The target is a copper-ion-binding protein, or possibly one domain of it. The site spans helical surfaces, neighbouring loops and a short stretch of strand, and the binder is an antibody Fv.

Target sequence: MSMVDLQVEGMSCGSCVKHVTKALQPLPGVRGVEVDLPSGRVRVSGELAQGSAPLLMALTDAGYPAKLATDASSPAATSQPKASGCHSGGTGGCGCR

Starting design, with VH the heavy chain and VL the light: VH: QVQLVQSGAEVKKPGSSVKVSCKASGGSISRSIISWVRQAPGQGLEWMGWIIPFQGLINYAQKFQGRVIITADESSNTAYMELNSLKSEDTAVYYCAKIDPFYYASSDSDSEEYDDIWGQGTMVTVSS VL: DIVLTQTPLSLPVSLGDQASISCRSSQSLVDVLGNTNLHWYLQKPGQSPKLLIYKVSNRASGVPDRFSGSGSGTDFTLKISRVEAEDLGVYFCSQFRVTQPWTFGAGTKLELK

Modelled complex:
């Protein structure tokens, strides 16, 4: 299981979350897509043997130009408690968040 | 408003190389897809490859892999296509195209727009 | 590669005629966001191709409403309701996605009888 963090510039609307998720989730090896709308940060988890290039291409194709994220966000900052039980939707900060 | 101006026509001998420039004005190439397409006389359009400058991503058509080099210089807002080991069948007009994919990130209303702008073309003639 | 097959390859018309050009794709052009990525271009003699219709049915800026596009999935049609002299040239259908090779139909030459 590997993770790639992407930064989507200027992402400001809730429908962007659905579009980004739809563009990435069908890609080979992708198991999870987590989008943090306030920051524009997107975390992709799975068996990502081809690295980030296919992810960036899919996002460009979907109209969400992105780069690899800097290490400013530590993995601990993206760790969400599963105690809320949410794995899609919920209040801000939910791990299914 | 956005314009792409390509370098002038060239006459080349077989085995040589050509490098065509494509300078944009009225818009940045950084977040665009800059694609190269050629058209042999009386023939259809043939895609050669593209670059997305700010991502540093490049993709070449399989036919041209190993012979084509596509680059961009963001400071001069110019893309380049170099074709090596020229043959007579490489005689064609070479076009650059600036493609702006749908851009959803800041506005839903802009998401329905697609545009591409083509340069005027560069005739490359390969003859002995 | 996605193959686009245009018919007819030559379309002789008189001015004022209705014209219809077909483009068939070897596979669906619908992406995961529901966009259908089929475009039409006009190339006039001595000029570069110019975008005419994008995403099946949307006219590019400055394109008259006598041009219309339709279709779904794999079968697409460009119609000109009343051909004018400025409409003469070669029409290409095209599909473009970042994740796929860019491919074009062979072209349809619209010319006077």
């Amino acid at each position: 299981m590997s993770m790639v963090d992407l930064q989507v510039e200027g992402m400001s609307c809730g429908s962007c979350v659905k579009h980004v998720t739809k563009a990435l989730q069908p890609l080979p090896g992708v198991r999870g897509v987590e989008v943090d709308l306030p920051s524009g940060r997107v975390r992709v988890s799975g068996e990502l043997a081809q690295g980030s290039a296919p992810l960036l291409m899919a996002l460009t194709d979907a109209g969400y130009p992105a780069k690899l994220a800097t290490d400013a966000s530590s993995p601990a900052a993206t760790s969400q408690p599963k105690a809320s039980g949410c794995h899609s939707g919920g209040t801000g900060g939910c791990g299914c968040r | 408003q956005v314009q792409l101006v390509q370098s002038g026509a060239e006459v080349k001998k077989p085995g040589s190389s050509v490098k065509v420039s494509c300078k944009a004005s009225g818009g940045s190439i950084s977040r665009s897809i800059i694609s190269w397409v050629r058209q042999a006389p009386g023939q259809g359009l043939e895609w050669m490859g593209w670059i997305i400058p700010f991502q540093g991503l490049i993709n070449y058509a399989q036919k041209f892999q190993g012979r084509v080099i596509i680059t961009a210089d963001e400071s001069s807002n110019t893309a380049y296509m170099e074709l090596n080991s020229l043959k007579s069948e490489d005689t064609a007009v070479y076009y650059c195209a600036k493609i702006d994919p749908f851009y959803y990130a800041s506005s839903d209303s802009d998401s329905e727009e697609y545009d591409d702008i083509w340069g005027q073309g560069t005739m490359v003639t390969v003859s002995s | 590669d996605i193959v686009l097959t245009q018919t007819p390859l030559s379309l002789p018309v008189s001015l004022g005629d209705q014209a219809s050009i077909s483009c068939r794709s070897s596979q669906s052009l619908v992406d995961v966001l529901g966009n259908t990525n089929l475009h039409w271009y006009l190339q006039k003699p001595g000029q570069s191709p110019k975008l005419l219709i994008y995403k099946v049915s949307n006219r590019a800026s400055g394109v008259p409403d006598r041009f219309s596009g339709s279709g779904s999935g794999t079968d697409f049609t460009l119609k000109i309701s009343r051909v004018e002299a400025e409409d003469l040239g070669v029409y290409f259908c095209s599909q473009f996605r970042v994740t796929q090779p860019w491919t074009f139909g062979a072209g349809t030459k619209l010319e006077l009888k």

Numbering runs sequentially along each chain, without an antibody scheme. All structures and binding effects here come from computation, not measurement. Each mutant is built on the best design so far and replaces it only if predicted to bind better.

## Light 33 and 99

Light L33 lies against target H19, K22 and A62, and light T99 against M57. What is the outcome of L to W at position 33 with T to S at position 99?

Severely impaired binding is predicted, and the mutant cannot be placed reliably. Tryptophan may be too bulky, or serine may miss threonine's methyl group; the pair leaves the cause open.

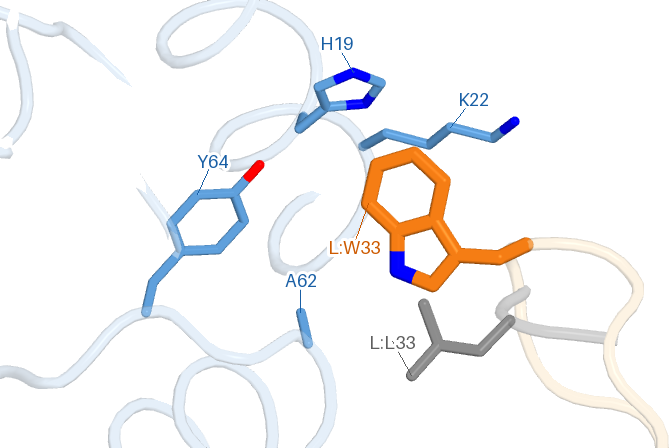
Light L to W at position 33 near target H19, K22, A62 and Y64, with the old side chain gray, the new orange and the target blue. These views use one predicted model apiece and draw its polar contacts as dashes; the text counts only contacts that most of the models share.

## Light 32

Light V32, in CDR-L1, grazes target K22, A23 and P26. Is V to E at position 32 one to keep, cut or shrug at?

Shrug; predicted binding is about flat. Glutamate rests against P26 but forms no salt bridge with K22, suggesting a tolerant edge position.

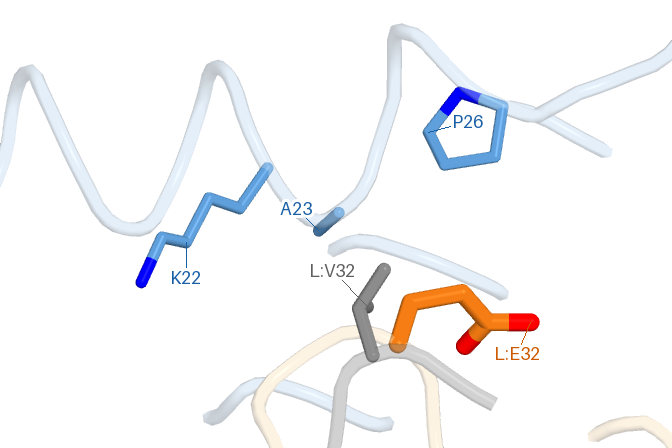
Light V to E at position 32, with target K22, A23 and P26.

## Light 98

Light V98, in CDR-L3, nestles against target M57, T60 and D61, and makes a backbone hydrogen bond to D61. What does V to Y at position 98 do?

It greatly impairs predicted binding, leaving no dependable pose. A space that suits compact valine probably cannot hold an aromatic ring.

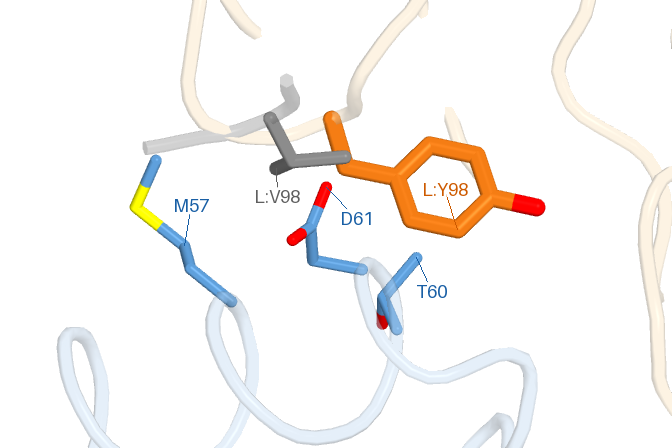
Light V to Y at position 98, with target M57, T60 and D61.

## Heavy 104, alanine

Heavy Y104, in CDR-H3, has no lasting target contact. How does Y to A at position 104 fare against the best design so far?

It fares about equally in the prediction. Alanine makes no stable contact either, so the ring seems dispensable.

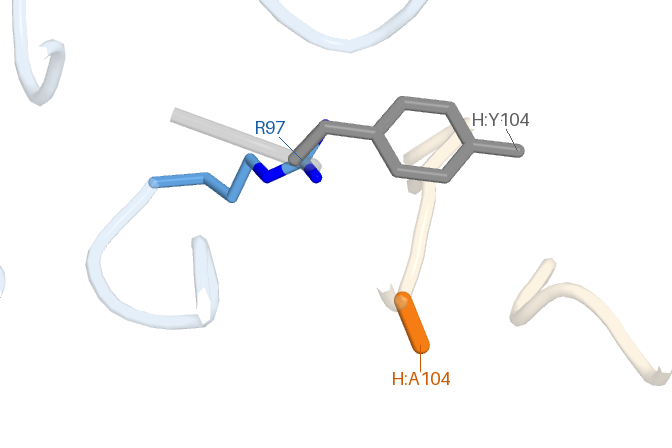
Heavy Y to A at position 104 near target R97, with the old binder laid onto the new pose.

## Heavy 104, serine

What is the outcome when the same unengaged heavy tyrosine turns small and polar, with Y to S at position 104?

Binding is predicted to be essentially unchanged. Serine also finds no regular partner, so neither size nor polarity appears to matter much here.

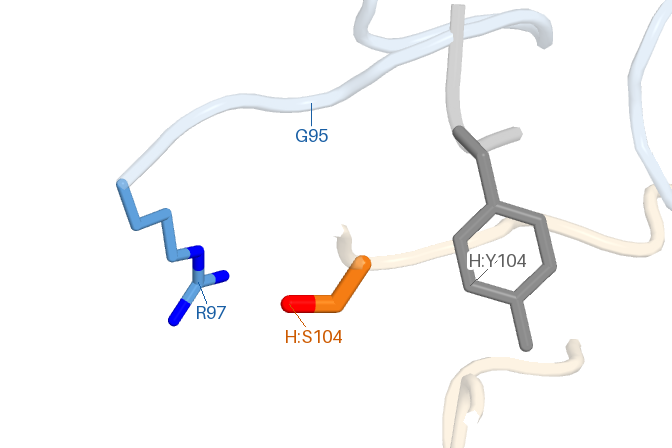
Heavy Y to S at position 104 near target G95 and R97, with the old binder laid onto the new pose.

## Heavy 54 and 103

Heavy F54, in CDR-H2, covers target P65, A66 and K67, while heavy Y103 brushes E9 and G63. What is the call on F to V at position 54 with Y to K at position 103?

Cut; predicted binding worsens. Valine only skims K67 and lysine holds no contact. The binder shifts, bringing heavy P101 onto target T60 and heavy A105 onto A62. Losing the phenyl ring is a plausible cause, though lysine may contribute.

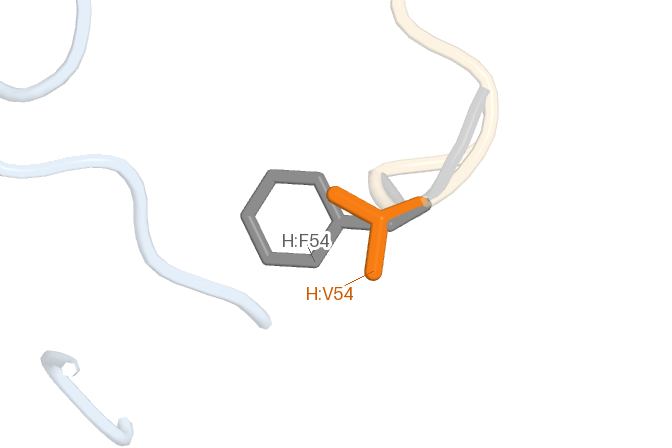
Heavy F to V at position 54, with the old binder laid onto the new pose and no target residue close enough to draw.

## Heavy 55 and 105

Heavy Q55 hydrogen-bonds to target T60 and the backbone of A66, and heavy A105 touches Y64. What do Q to W at position 55 and A to I at position 105 do?

They sharply impair predicted binding, and no credible pose emerges. Tryptophan cannot reproduce glutamine's amide bonding, and either larger residue could crowd the interface.

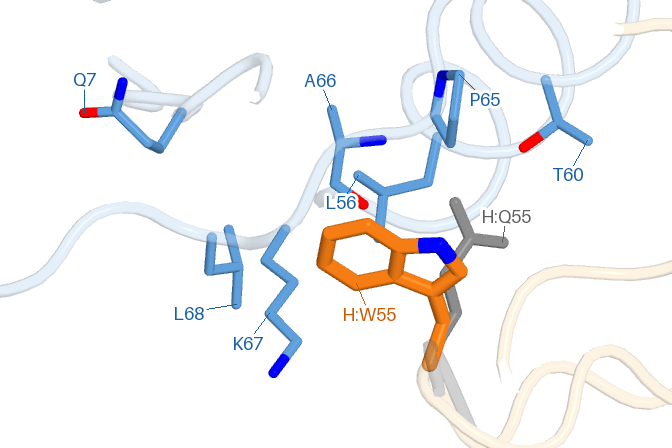
Heavy Q to W at position 55, laid onto the earlier pose, with target residues including T60, P65 and A66.

## Heavy 112

Heavy E112, in CDR-H3, makes no persistent target contact. How does E to R at position 112 fare?

It fares better in the prediction and becomes the best design so far. Arginine has no consistent partner in this mutant either, so its contacts do not explain the gain. Reversing a charge in this acidic loop might ease the approach to target D61.

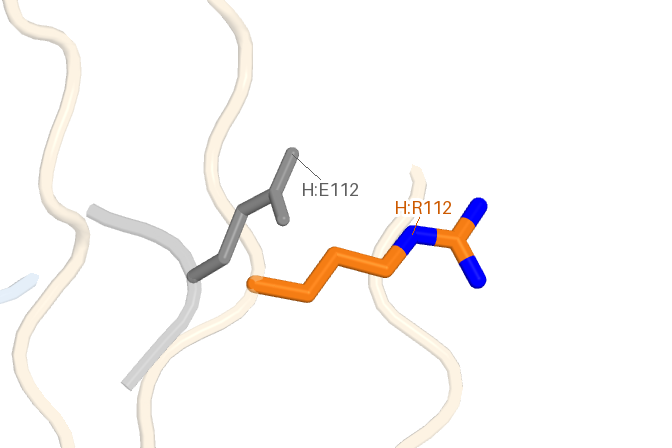
Heavy E to R at position 112, with the old binder laid onto the new pose and no target residue close enough to draw.

## Heavy 54

Heavy F54 still lies across target P65, A66 and K67. What is the outcome of F to T at position 54?

Impaired binding is predicted. Like valine, threonine keeps only a faint touch on K67. This lone mutation suggests that short, branched side chains cannot reach enough of the patch.

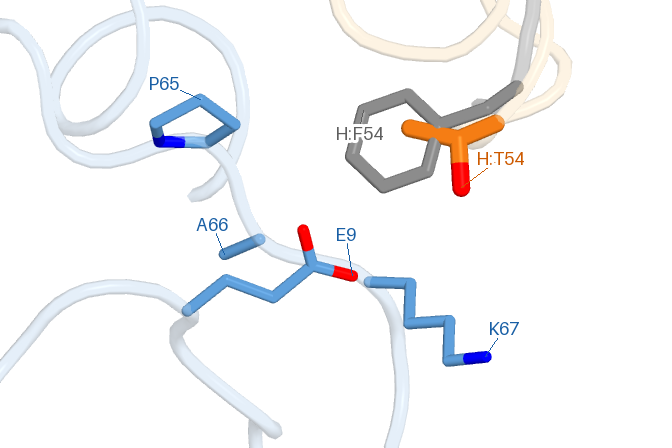
Heavy F to T at position 54, with target E9, P65, A66 and K67.

## Light 97 and 98

Light R97 leans on target D61 and forms a salt bridge with it; light V98 meets M57, T60 and D61. Should R to G at position 97 with V to P at position 98 be kept or cut?

Cut; predicted binding falls steeply, with no trustworthy pose. Glycine removes the charge, while proline lacks a backbone NH and may bend the loop. Either could undo the hold on D61.

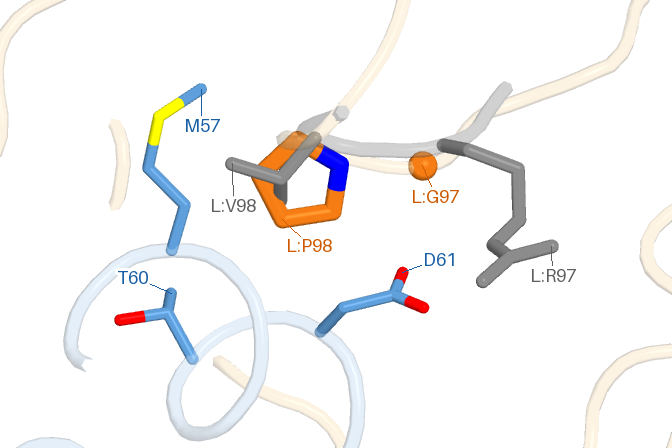
Light R to G at position 97 and V to P at position 98, with target M57, T60 and D61.

## Heavy 101

Heavy P101 only lightly meets target T60, D61 and G63. What does P to I at position 101 do?

It leaves predicted binding about unchanged. In a shifted pose, isoleucine reaches T60 and P65, heavy F102 meets E9 and P65, and light T99 gains a backbone hydrogen bond to D61. However, heavy I33 and I52 leave T60, and heavy R31 leaves E9, so gains and losses seem to cancel.

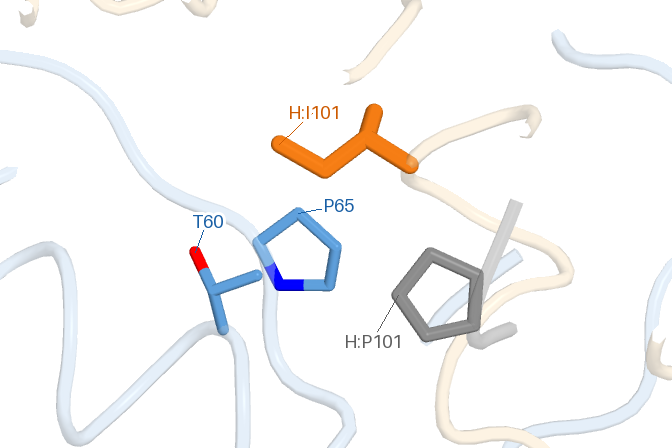
Heavy P to I at position 101 near target T60 and P65, with the old binder laid onto the new pose.

## Heavy 101 and 103

Heavy P101 still skims target T60, D61 and G63. In the best design so far, heavy Y103 lies against H19 and Y64 and hydrogen-bonds to H19. How does P to I at position 101 with Y to R at position 103 fare?

It is predicted to fare better, and both mutations carry forward. Isoleucine settles against D61. Arginine preserves tyrosine's contacts and adds hydrogen bonds to Y64 and the backbone of A62. Since isoleucine alone changed little, arginine's reach and hydrogen-bond donors probably drive the gain, perhaps with isoleucine's help.

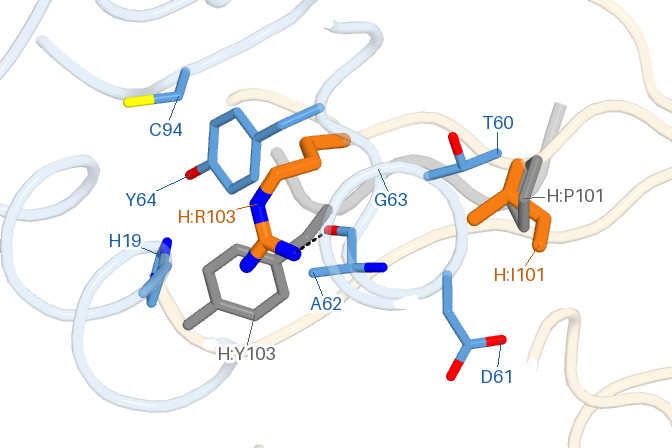
Heavy P to I at position 101 and Y to R at position 103, with target residues including H19, D61, A62 and Y64.

## Heavy 103

Heavy R103 now links target H19, Y64 and the A62 backbone. What is the outcome of R to H at position 103?

Weaker binding is predicted. Histidine holds none of these contacts, and the binder moves. Heavy I101 gains T60 and P65 and heavy F102 gains E9, but heavy I33 and I52 lose T60 and heavy F54 loses A66. Arginine's guanidinium group seems to matter, as lysine also found no partner in its earlier mutant.

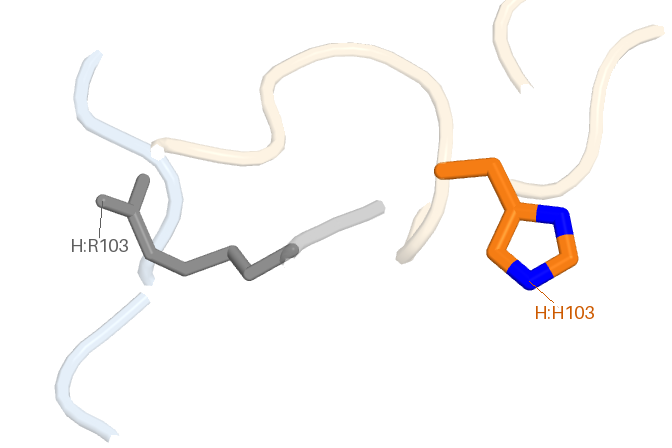
Heavy R to H at position 103, with the old binder laid onto the new pose and no target residue close enough to draw.

## Heavy 100 and 115

Neither heavy D100 nor heavy D115 regularly touches the target. What is the call on D to T at position 100 with D to Q at position 115?

Indifferent; computed binding is about flat. Neither replacement engages the target, although heavy R31 picks up P65. Removing negative charge from CDR-H3 is apparently not enough in itself.

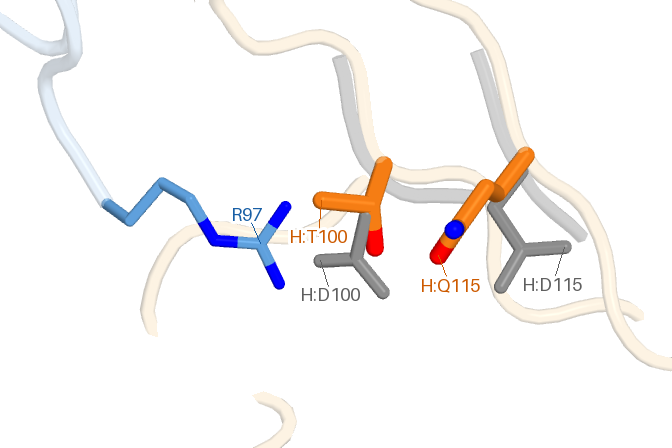
Heavy D to T at position 100 and D to Q at position 115, with target R97.

## Heavy 54 and 59

Heavy F54 spans target P65, A66 and K67, and heavy N59 grazes M57. What do F to L at position 54 and N to L at position 59 do?

They leave predicted binding much the same. Heavy L54 retains P65, and heavy L59 still only grazes M57. Heavy Q55 gains L56 and heavy D110 packs against H19, while heavy R103 loses its hydrogen bond to Y64. Leucine may reach far enough where valine and threonine do not, though it is not tested alone.

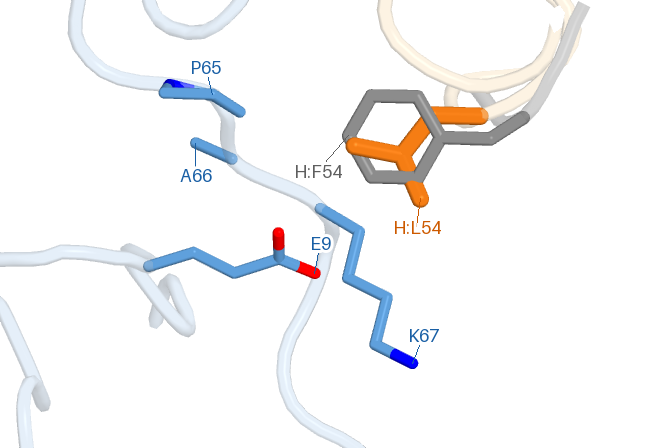
Heavy F to L at position 54, with target E9, P65, A66 and K67.

## What does this target want?

The best design overall carries three heavy mutations: P to I at position 101, Y to R at position 103 and E to R at position 112. It is predicted to bind far better than the start, with a confidently modelled interface.

Final design: VH: QVQLVQSGAEVKKPGSSVKVSCKASGGSISRSIISWVRQAPGQGLEWMGWIIPFQGLINYAQKFQGRVIITADESSNTAYMELNSLKSEDTAVYYCAKIDIFRYASSDSDSREYDDIWGQGTMVTVSS VL: DIVLTQTPLSLPVSLGDQASISCRSSQSLVDVLGNTNLHWYLQKPGQSPKLLIYKVSNRASGVPDRFSGSGSGTDFTLKISRVEAEDLGVYFCSQFRVTQPWTFGAGTKLELK

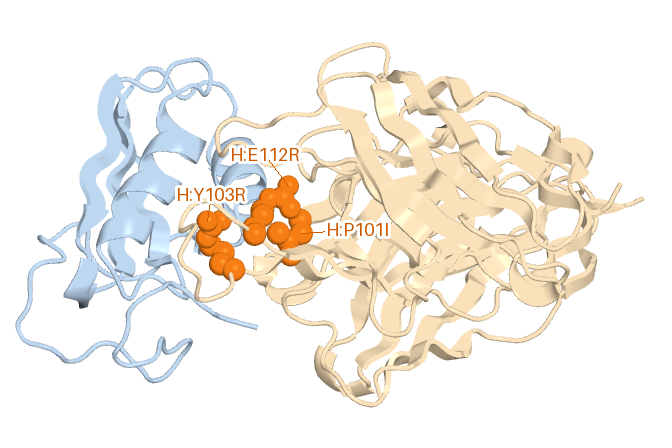
The final complex, with the target pale blue, the binder pale orange and the side chains that differ from the start as orange spheres.

Around target D61, the predictions favor a positive light R97 and a compact light V98. Heavy I101 joins them, and in the final model heavy R112 bonds to the D61 backbone and touches A62. Target H19, Y64 and A62 suit arginine at heavy 103, while P65 to K67 suit a sizeable hydrophobic residue at heavy 54, beside the hydrogen-bonding amide of heavy Q55.

Heavy I33, W50, I52 and L57 supply hydrophobic cover for target L56, M57 and T60, and light L33 lies against H19, K22 and A62. Salt bridges join heavy D110 to target K18 and K22, and heavy R31 to E9, though neither binder position is mutated here.

The predictions argue against short side chains at heavy 54, histidine at heavy 103 and tyrosine at light 98. With evidence only from paired mutations, they also discourage tryptophan at light 33 or heavy 55, and glycine and proline at light 97 and 98. Light 32 and heavy 104 tolerate the changes tried but show no predicted gain.